# Mutating a minibinder against 5'-methylthioadenosine nucleosidase

The target is 5'-methylthioadenosine nucleosidase from Pseudomonadota.

Target sequence: MTKFRQADTLIVVALEAELSNDLLPDWRIVYSGVGKVNATMTLCDAIIKFKPRTVVNYGTAGSLREELAGLYEITQLFQRDMDARALDFQLGQTPFEQGIALDLGRAGLSCGTGDQFVTNPPNLKTDLVDMEAYALAKVCKHKKLDFYCYKFVSDNADGKAKIDWNERMAEGAKLFCNQLLSSTH

Starting binder: SGEEKAKFIKEQMQKLQKLYEEGKIDQDLYQFLLLVIIRGGLSMTKSGYRSLLDGAEDLKEASADIDDEELDDLYEDLIDYFKEQAENN

Predicted structure:
């Protein structure tokens, strides 16, 4: 049995360059654009249109750890650009909400989502950084939908044979497709 | 510095947007360059910047048929920046 059912799964990607619709022509893919606002608006509209039970985010991410390369599931999501500490909230805490993380309850890595670029080492430490995932996870929590997030880290850490950028992006998309189509167990 | 990185990324985004709005690059090249610039704004590691350097060089080679000074300037700026960052981290 495959982990994700095509009939009730919605795939959300920021940019078509990250995952071409042609790779999964029978799947529902929406392209949100960059950032939390675009991700939220696109997902909310798509939920009304497609009424999914499961939302799967795929995209590329920045790594805060030198050794990471390849496809990773994100299961702990933080809002890295929410900083109300001057009002005695925690870094990453939306004021008057409890906690700083959305925990999906599975083994995986952490990701800090924000609309700001990473210009200095962030004080809120996560494995990866992106610009969409926390927003998507929060919508799904609110709407009581199952949420999964996979991020590809594109690194040339060992300096061996050079692989062009298109092949590297295609590798990430292929790894995601394999994960999407994989059997449970 | 972080302020210098933010200014650099903003400038490259503006150059890219202008090239696209003026019809000098198609949507496919626009999206690949946008991804490179955004990932540049998210990168903090040597291998991340080295991967982006490779990406910018590959895109430059793939688009060599486009004869545009502003596109050439965009590639030069991206390549120089990523190379410096990969060497300094």
């Amino acid at each position: 049995m495959t982990k994700f059912r095509q009939a009730d799964t919605l795939i959300v990607v920021a940019l078509e360059a990250e995952l071409s619709n042609d790779l999964l022509p029978d799947w529902r893919i929406v392209y949100s654009g960059v950032g939390k606002v675009n991700a939220t608006m696109t997902l909310c509209d798509a939920i009304i249109k497609f009424k999914p039970r499961t939302v799967v985010n795929y995209g590329t991410a920045g790594s805060l750890r030198e050794e990471l390369a390849g496809l990773y599931e994100i299961t702990q999501l933080f809002q890295r650009d929410m900083d109300a500490r001057a009002l005695d909230f925690q870094l990453g805490q939306t004021p008057f909400e409890q906690g700083i993380a959305l925990d999906l309850g599975r083994a995986g890595l952490s990701c800090g989502t924000g609309d700001q670029f990473v210009t200095n080492p962030p004080n809120l430490k996560t494995d990866l950084v992106d610009m969409e995932a926390y927003a998507l996870a929060k919508v799904c929590k609110h709407k009581k939908l199952d949420f999964y997030c996979y991020k590809f880290v594109s690194d040339n850490a060992d300096g061996k044979a050079k692989i062009d950028w298109n092949e590297r992006m295609a590798e990430g998309a292929k790894l995601f497709c394999n994960q999407l189509l994989s059997s449970t167990h | 510095s972080g302020e210098e990185k933010a200014k650099f990324i903003k400038e490259q985004m503006q150059k890219l947007q202008k090239l696209y709005e003026e019809g000098k690059i198609d949507q496919d090249l626009y999206q690949f360059l946008l991804l490179v610039i955004i990932r540049g704004g998210l990168s903090m590691t040597k291998s991340g910047y080295r991967s982006l350097l490779d990406g910018a060089e590959d895109l430059k080679e793939a688009s060599a048929d486009i004869d545009d000074e502003e596109l050439d300037d965009l590639y030069e700026d991206l390549i120089d920046y990523f190379k410096e960052q990969a060497e300094n981290n």

All structures and binding effects here are computational predictions; none was measured experimentally.

## S43→M/M44→S/S47→D

In the binder, loop residue S43 grazed target V118, while M44 rested against target L64, V118, N120 and P121. S47, in helix 3, hydrogen-bonded to target E66. Predicted binding was reduced. M43 and S44 made only glancing contacts, and D47 put a negative charge beside E66. Lost packing and repulsion probably both contributed.

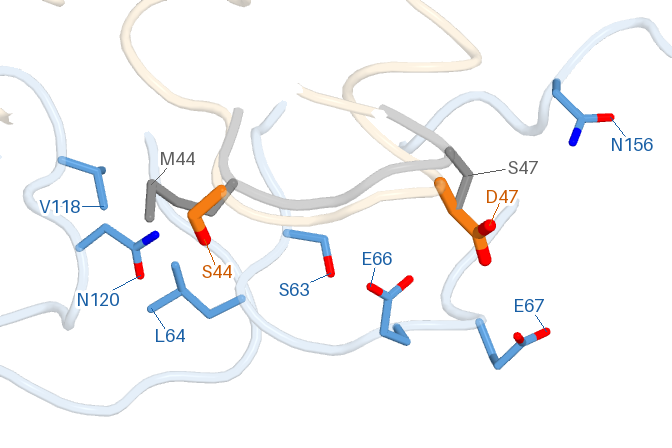
S47→D and M44→S near target L64, E66 and V118, with old side chains gray, new ones orange and target residues blue. Each close-up shows one of several predicted models, with close polar atoms joined by dashes; the description keeps to bonds found in a majority of the models.

## K5→I

K5, in binder helix 1, hydrogen-bonded to the backbone of target V118. With isoleucine there, predicted affinity fell. I5 only brushed V118, and a hydrocarbon side chain cannot supply the hydrogen bond, which likely explains the loss.

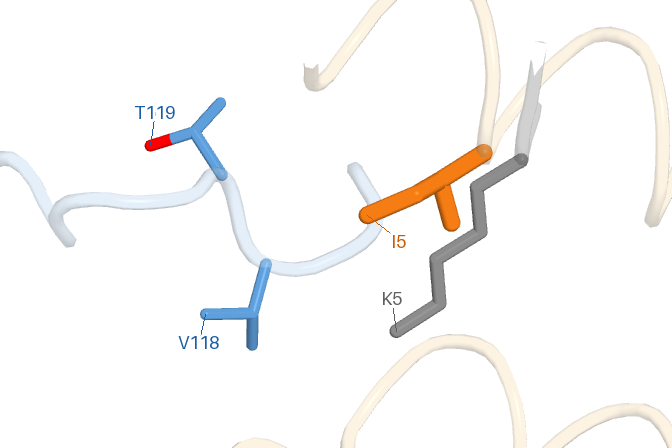
K5→I beside target V118 and T119.

## R39→E/L42→R

In binder helix 2, R39 lay against target T60 and A61 and bonded to the A61 backbone, while L42 contacted target V129 and M131. The pair was computed to be unfavorable. Both new residues hydrogen-bonded to T60, but R42 lost the M131 contact. Those bonds may not have repaid the cost of putting a charge in a nonpolar site.

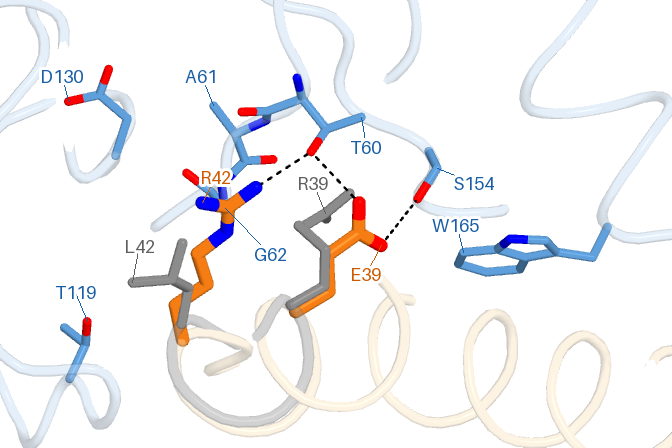
L42→R and R39→E around target T60, A61 and G62.

## K5→L/F32→D/G55→N

Binder K5 bonded to the target's V118 backbone, F32 in helix 2 sat against target A17, and G55 in helix 3 skimmed target W165. This mutant had lower predicted affinity. D32 and N55 gained hydrogen bonds to target W165 and R168, respectively, but losing the K5 bond and the aromatic ring may have outweighed them.

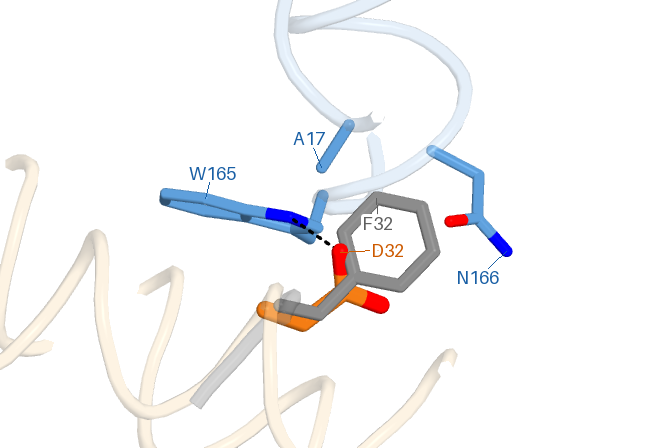
F32→D near target A17, W165 and N166.

## S43→A/T45→I

In the binder's loop, S43 lightly touched target V118, and T45 leaned on target E66. Predicted binding was essentially unchanged, and the starting design remained the running best. A43 stayed peripheral, while I45 spread along target S63 through E66. That largely polar stretch may offer little reward for extra hydrocarbon.

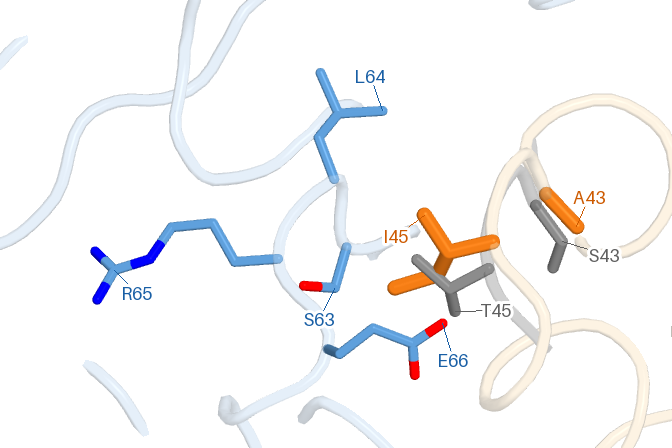
T45→I and S43→A by target S63, L64, R65 and E66.

## L42→K

Binder L42 nestled against target V129 and M131. Lysine in its place lowered predicted affinity. The complex could not be modelled with confidence, so its contacts are unknown. As with arginine earlier, a charge probably suits these nonpolar neighbors poorly.

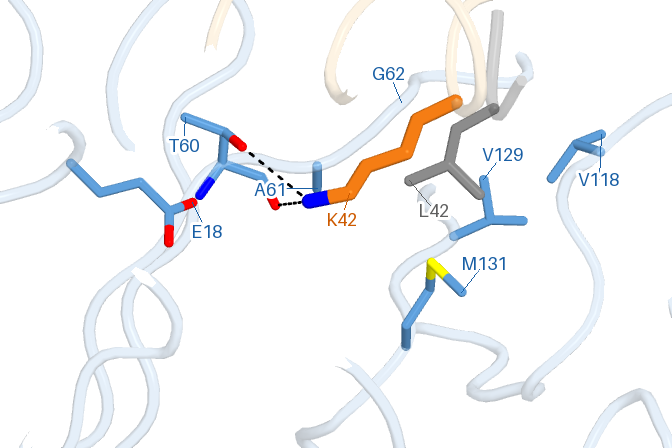
L42→K among target residues including V129 and M131.

## L52→F

L52, in binder helix 3, rested on target W165. The mutation was computed to be unfavorable. F52 still met W165, but binder L35 lost touch with it, and binder R39 traded its contacts with target A61 for others, including a salt bridge to target E18. The larger ring may have disturbed the neighboring fit.

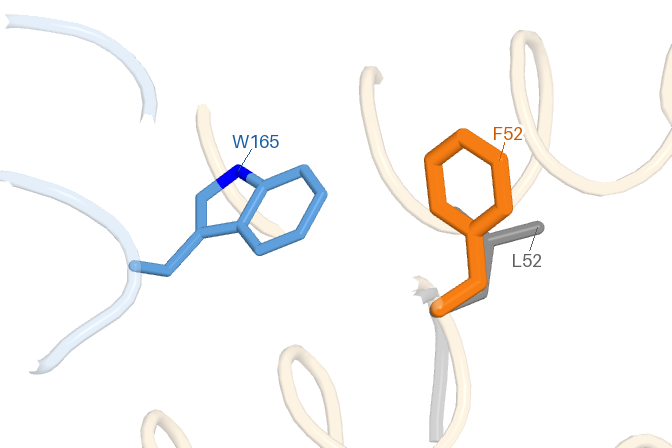
L52→F against target W165.

## A6→E/R39→N

A6, in binder helix 1, grazed target T119, and R39 reached target T60 and A61. Predicted affinity rose, and this mutant became the running best. N39 hydrogen-bonded to T60, E6 brushed target F117, and binder F32 gained contact with target M169. A compact, neutral side chain may suit the space beside T60, though neither mutation was tested alone.

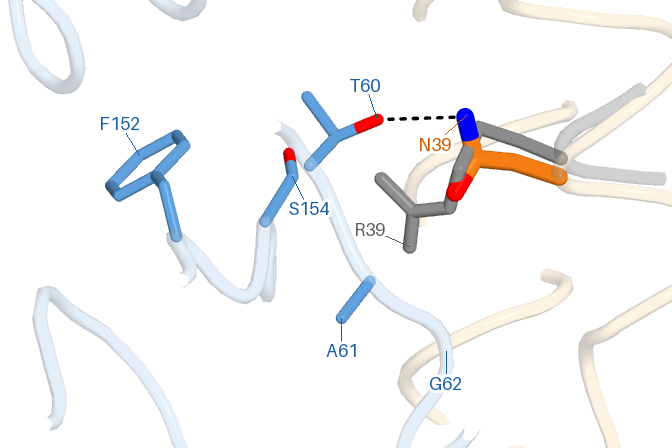
R39→N near target T60, A61 and G62.

## L42→F/D54→E

Binder L42 now touched target V129, D130 and M131, and D54 in helix 3 hydrogen-bonded to target N156. Predicted affinity fell sharply. F42 reached further, to target F117 and V118, and E54 formed a salt bridge with target R168. However, binder N39 lost its bond to target T60, and S47 its bond to target D155. The larger side chains may have pushed the binder out of position.

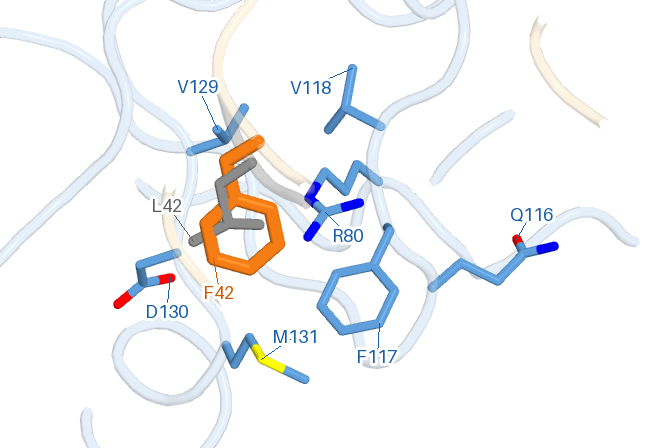
L42→F amid target F117, V118, V129 and M131.

## I38→Y

I38, in binder helix 2, lay against target V34. Tyrosine reduced predicted binding. Y38 added contacts with target L15 and M131 and a hydrogen bond to target E132. Meanwhile, binder F32 came away from target W165 and M169, and binder Q31 lost its bond to target E16, suggesting that the ring's bulk shifted the helix.

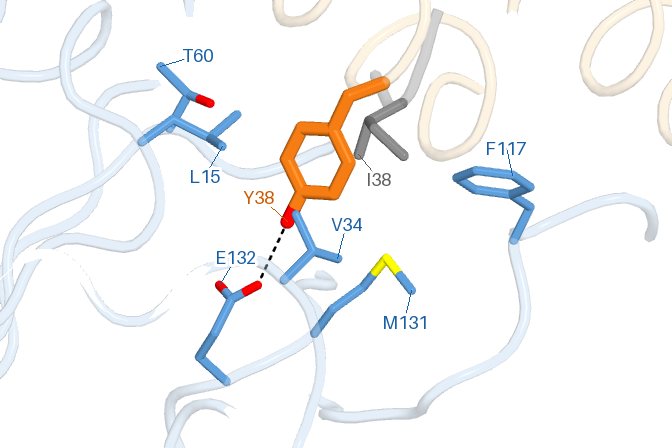
I38→Y near target L15, V34, M131 and E132.

## L34→K/V36→R/D54→L

In binder helix 2, L34 covered target L15 and V36 met target W165, while D54 in helix 3 bonded to target N156. The combination was computed to be strongly unfavorable. No reliable bound arrangement emerged. Charges replacing nonpolar contacts and leucine replacing a hydrogen-bonding residue are all plausible causes.

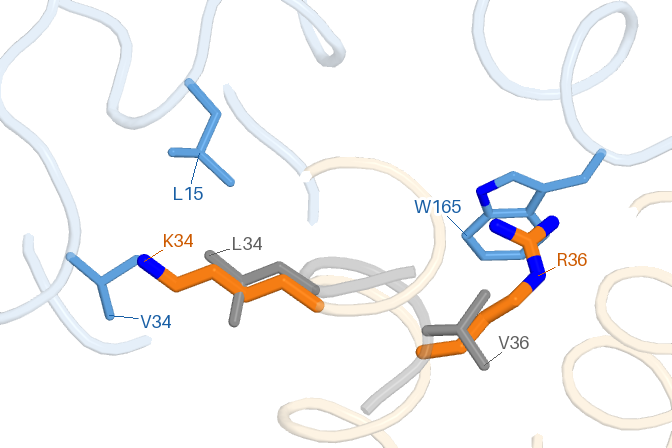
L34→K and V36→R, overlaid on the earlier design's pose, with target L15, V34 and W165.

## Q31→E/S47→K

Q31, in binder helix 2, hydrogen-bonded to the backbone of target E16 and A17, and binder S47 bonded to target E66 and D155. Predicted binding was improved, and both mutations joined the running best. E31 kept the backbone bonds and also touched target L15. K47 retained a backbone bond to E66 and lay against it. Lysine plausibly complements this acidic patch, where aspartate had placed a like charge, but either mutation could account for the gain.

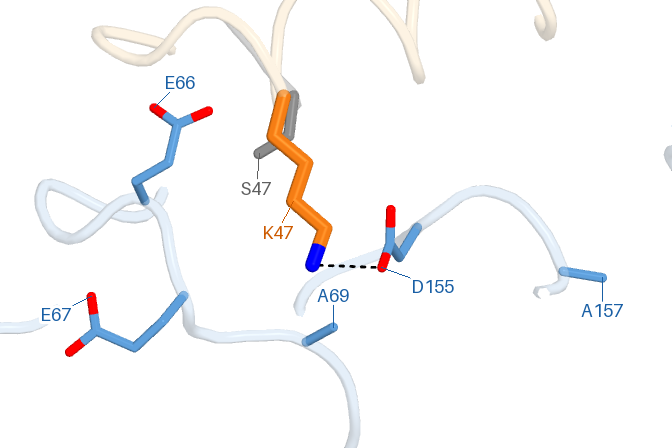
S47→K near target E66, E67 and D155.

## K10→Q

K10, in binder helix 1, had no lasting contact with the target. Glutamine gave higher predicted affinity and was carried forward. Q10 only skimmed target F117, but binder E6 now lay against F117 and hydrogen-bonded to its backbone. The benefit may have been indirect, perhaps because removing the lysine freed E6 to face the target.

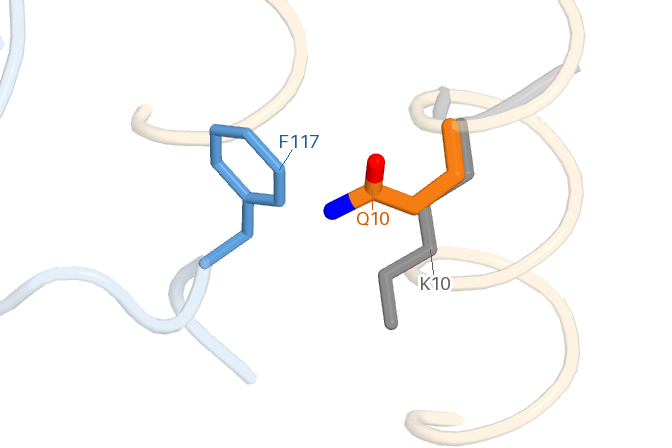
K10→Q beside target F117.

## Q27→K/R50→I/D58→S

Binder Q27 in helix 2 and R50 in helix 3 made no persistent target contacts, while D58 in helix 3 pressed against the similarly charged target D164. Predicted affinity rose, making this mutant the running best. K27 formed a salt bridge with target E16, and S58 touched D164 and hydrogen-bonded to the target's W165 backbone. I50 stayed out of contact. Added attraction and relieved repulsion offer a likely explanation, although their shares are unknown.

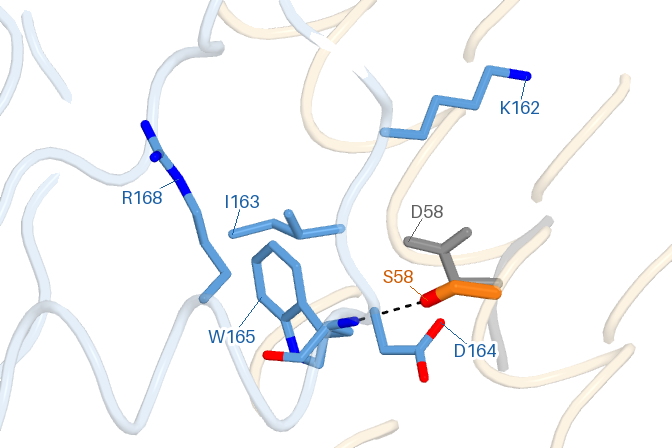
D58→S near target D164 and W165.

## D54→N/S58→E

In the running best, D54 formed a salt bridge with target K162, and S58 bonded to the target's W165 backbone. With these mutations, predicted affinity was lower. N54 lost the salt bridge and only grazed target R168, while E58 lost the backbone bond and returned a negative charge to the vicinity of target D164. Both probably worsened the charge match.

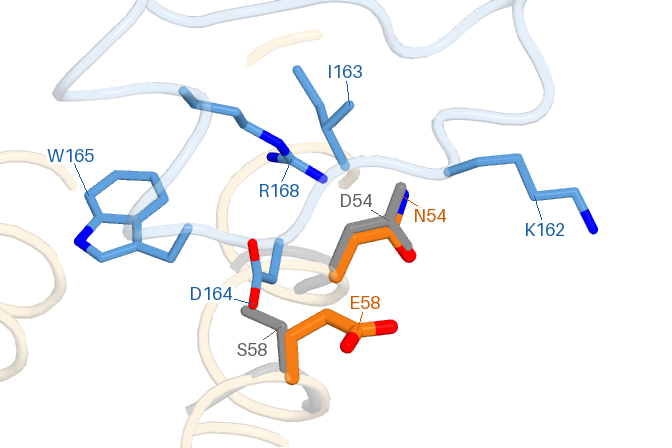
S58→E and D54→N around target K162, D164 and R168.

## E31→Q/N39→Y/Y75→A

Binder E31 engaged target L15, E16 and A17, and N39 bonded to target T60. Y75, in helix 4, had no regular target contact. Predicted binding was greatly reduced. Q31 kept the same partners and A75 made no contact. Y39 exchanged the T60 bond for backbone bonds to target A61 and S154, while binder F32 and L35 lost contact with target M169. Crowding by Y39 is plausible, but losing Y75 could also have weakened the binder's fold.

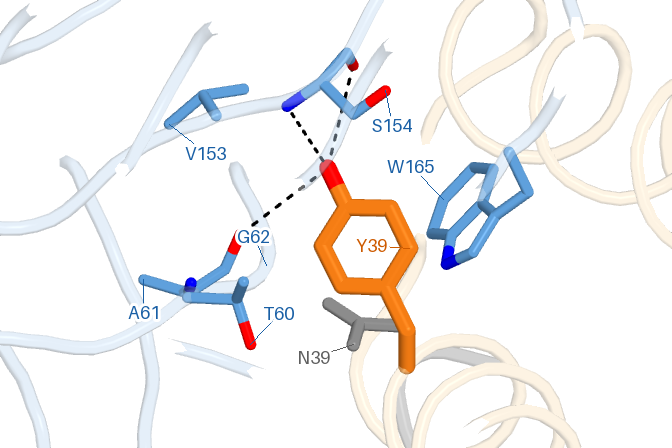
N39→Y among target T60, A61, S154 and W165.

## The overall best design

The best design carried A6→E/K10→Q/Q27→K/Q31→E/R39→N/S47→K/R50→I/D58→S. Its predicted binding was greatly improved over the start, and its interface was modelled with confidence.

Final binder: SGEEKEKFIQEQMQKLQKLYEEGKIDKDLYEFLLLVIINGGLSMTKKGYISLLDGAESLKEASADIDDEELDDLYEDLIDYFKEQAENN

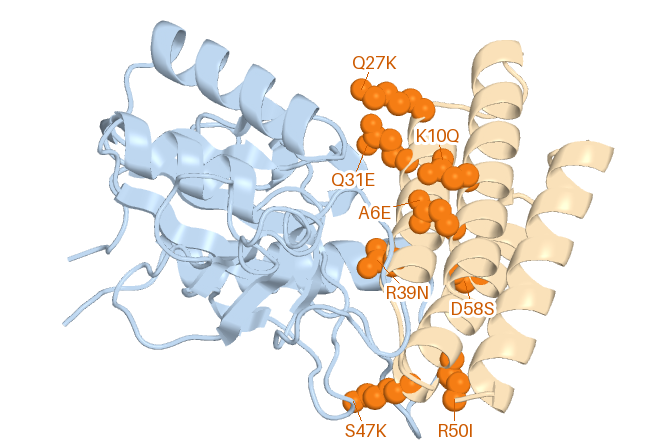
The final complex, with the target pale blue, the binder pale orange and side chains that differ from the start as orange spheres.

## What the predictions favor for this target

The predictions favored a nonpolar center. Binder F32, L34 and L35 covered target L15, A17 and M169; V36, L52 and L59 met target W165; and I38 and L42 shared target M131. Binder I9 and M13 rested on target F117, and M44 lay between target L64 and V118.

Around this center, the predictions favored specific polar partners: binder K5 and E6 for the backbone of target V118 and F117, E31 for that of target E16 and A17, and a compact N39 for target T60. They also favored matching charges, with binder K27 near target E16, K47 near target E66 and D155, D54 near target K162, and neutral S58 beside target D164. Most of these preferences came from combined mutations or unchanged contacts, so their individual weights remain uncertain.

The predictions argued against hydrocarbon side chains at binder position 5, positive charge at 42, acids at 47 and 58, and aromatic rings at 38 and 52, and probably at 39 and 42. Larger side chains often gained contacts while their neighbors lost them, so the computed results favored preserving the fit of the whole interface.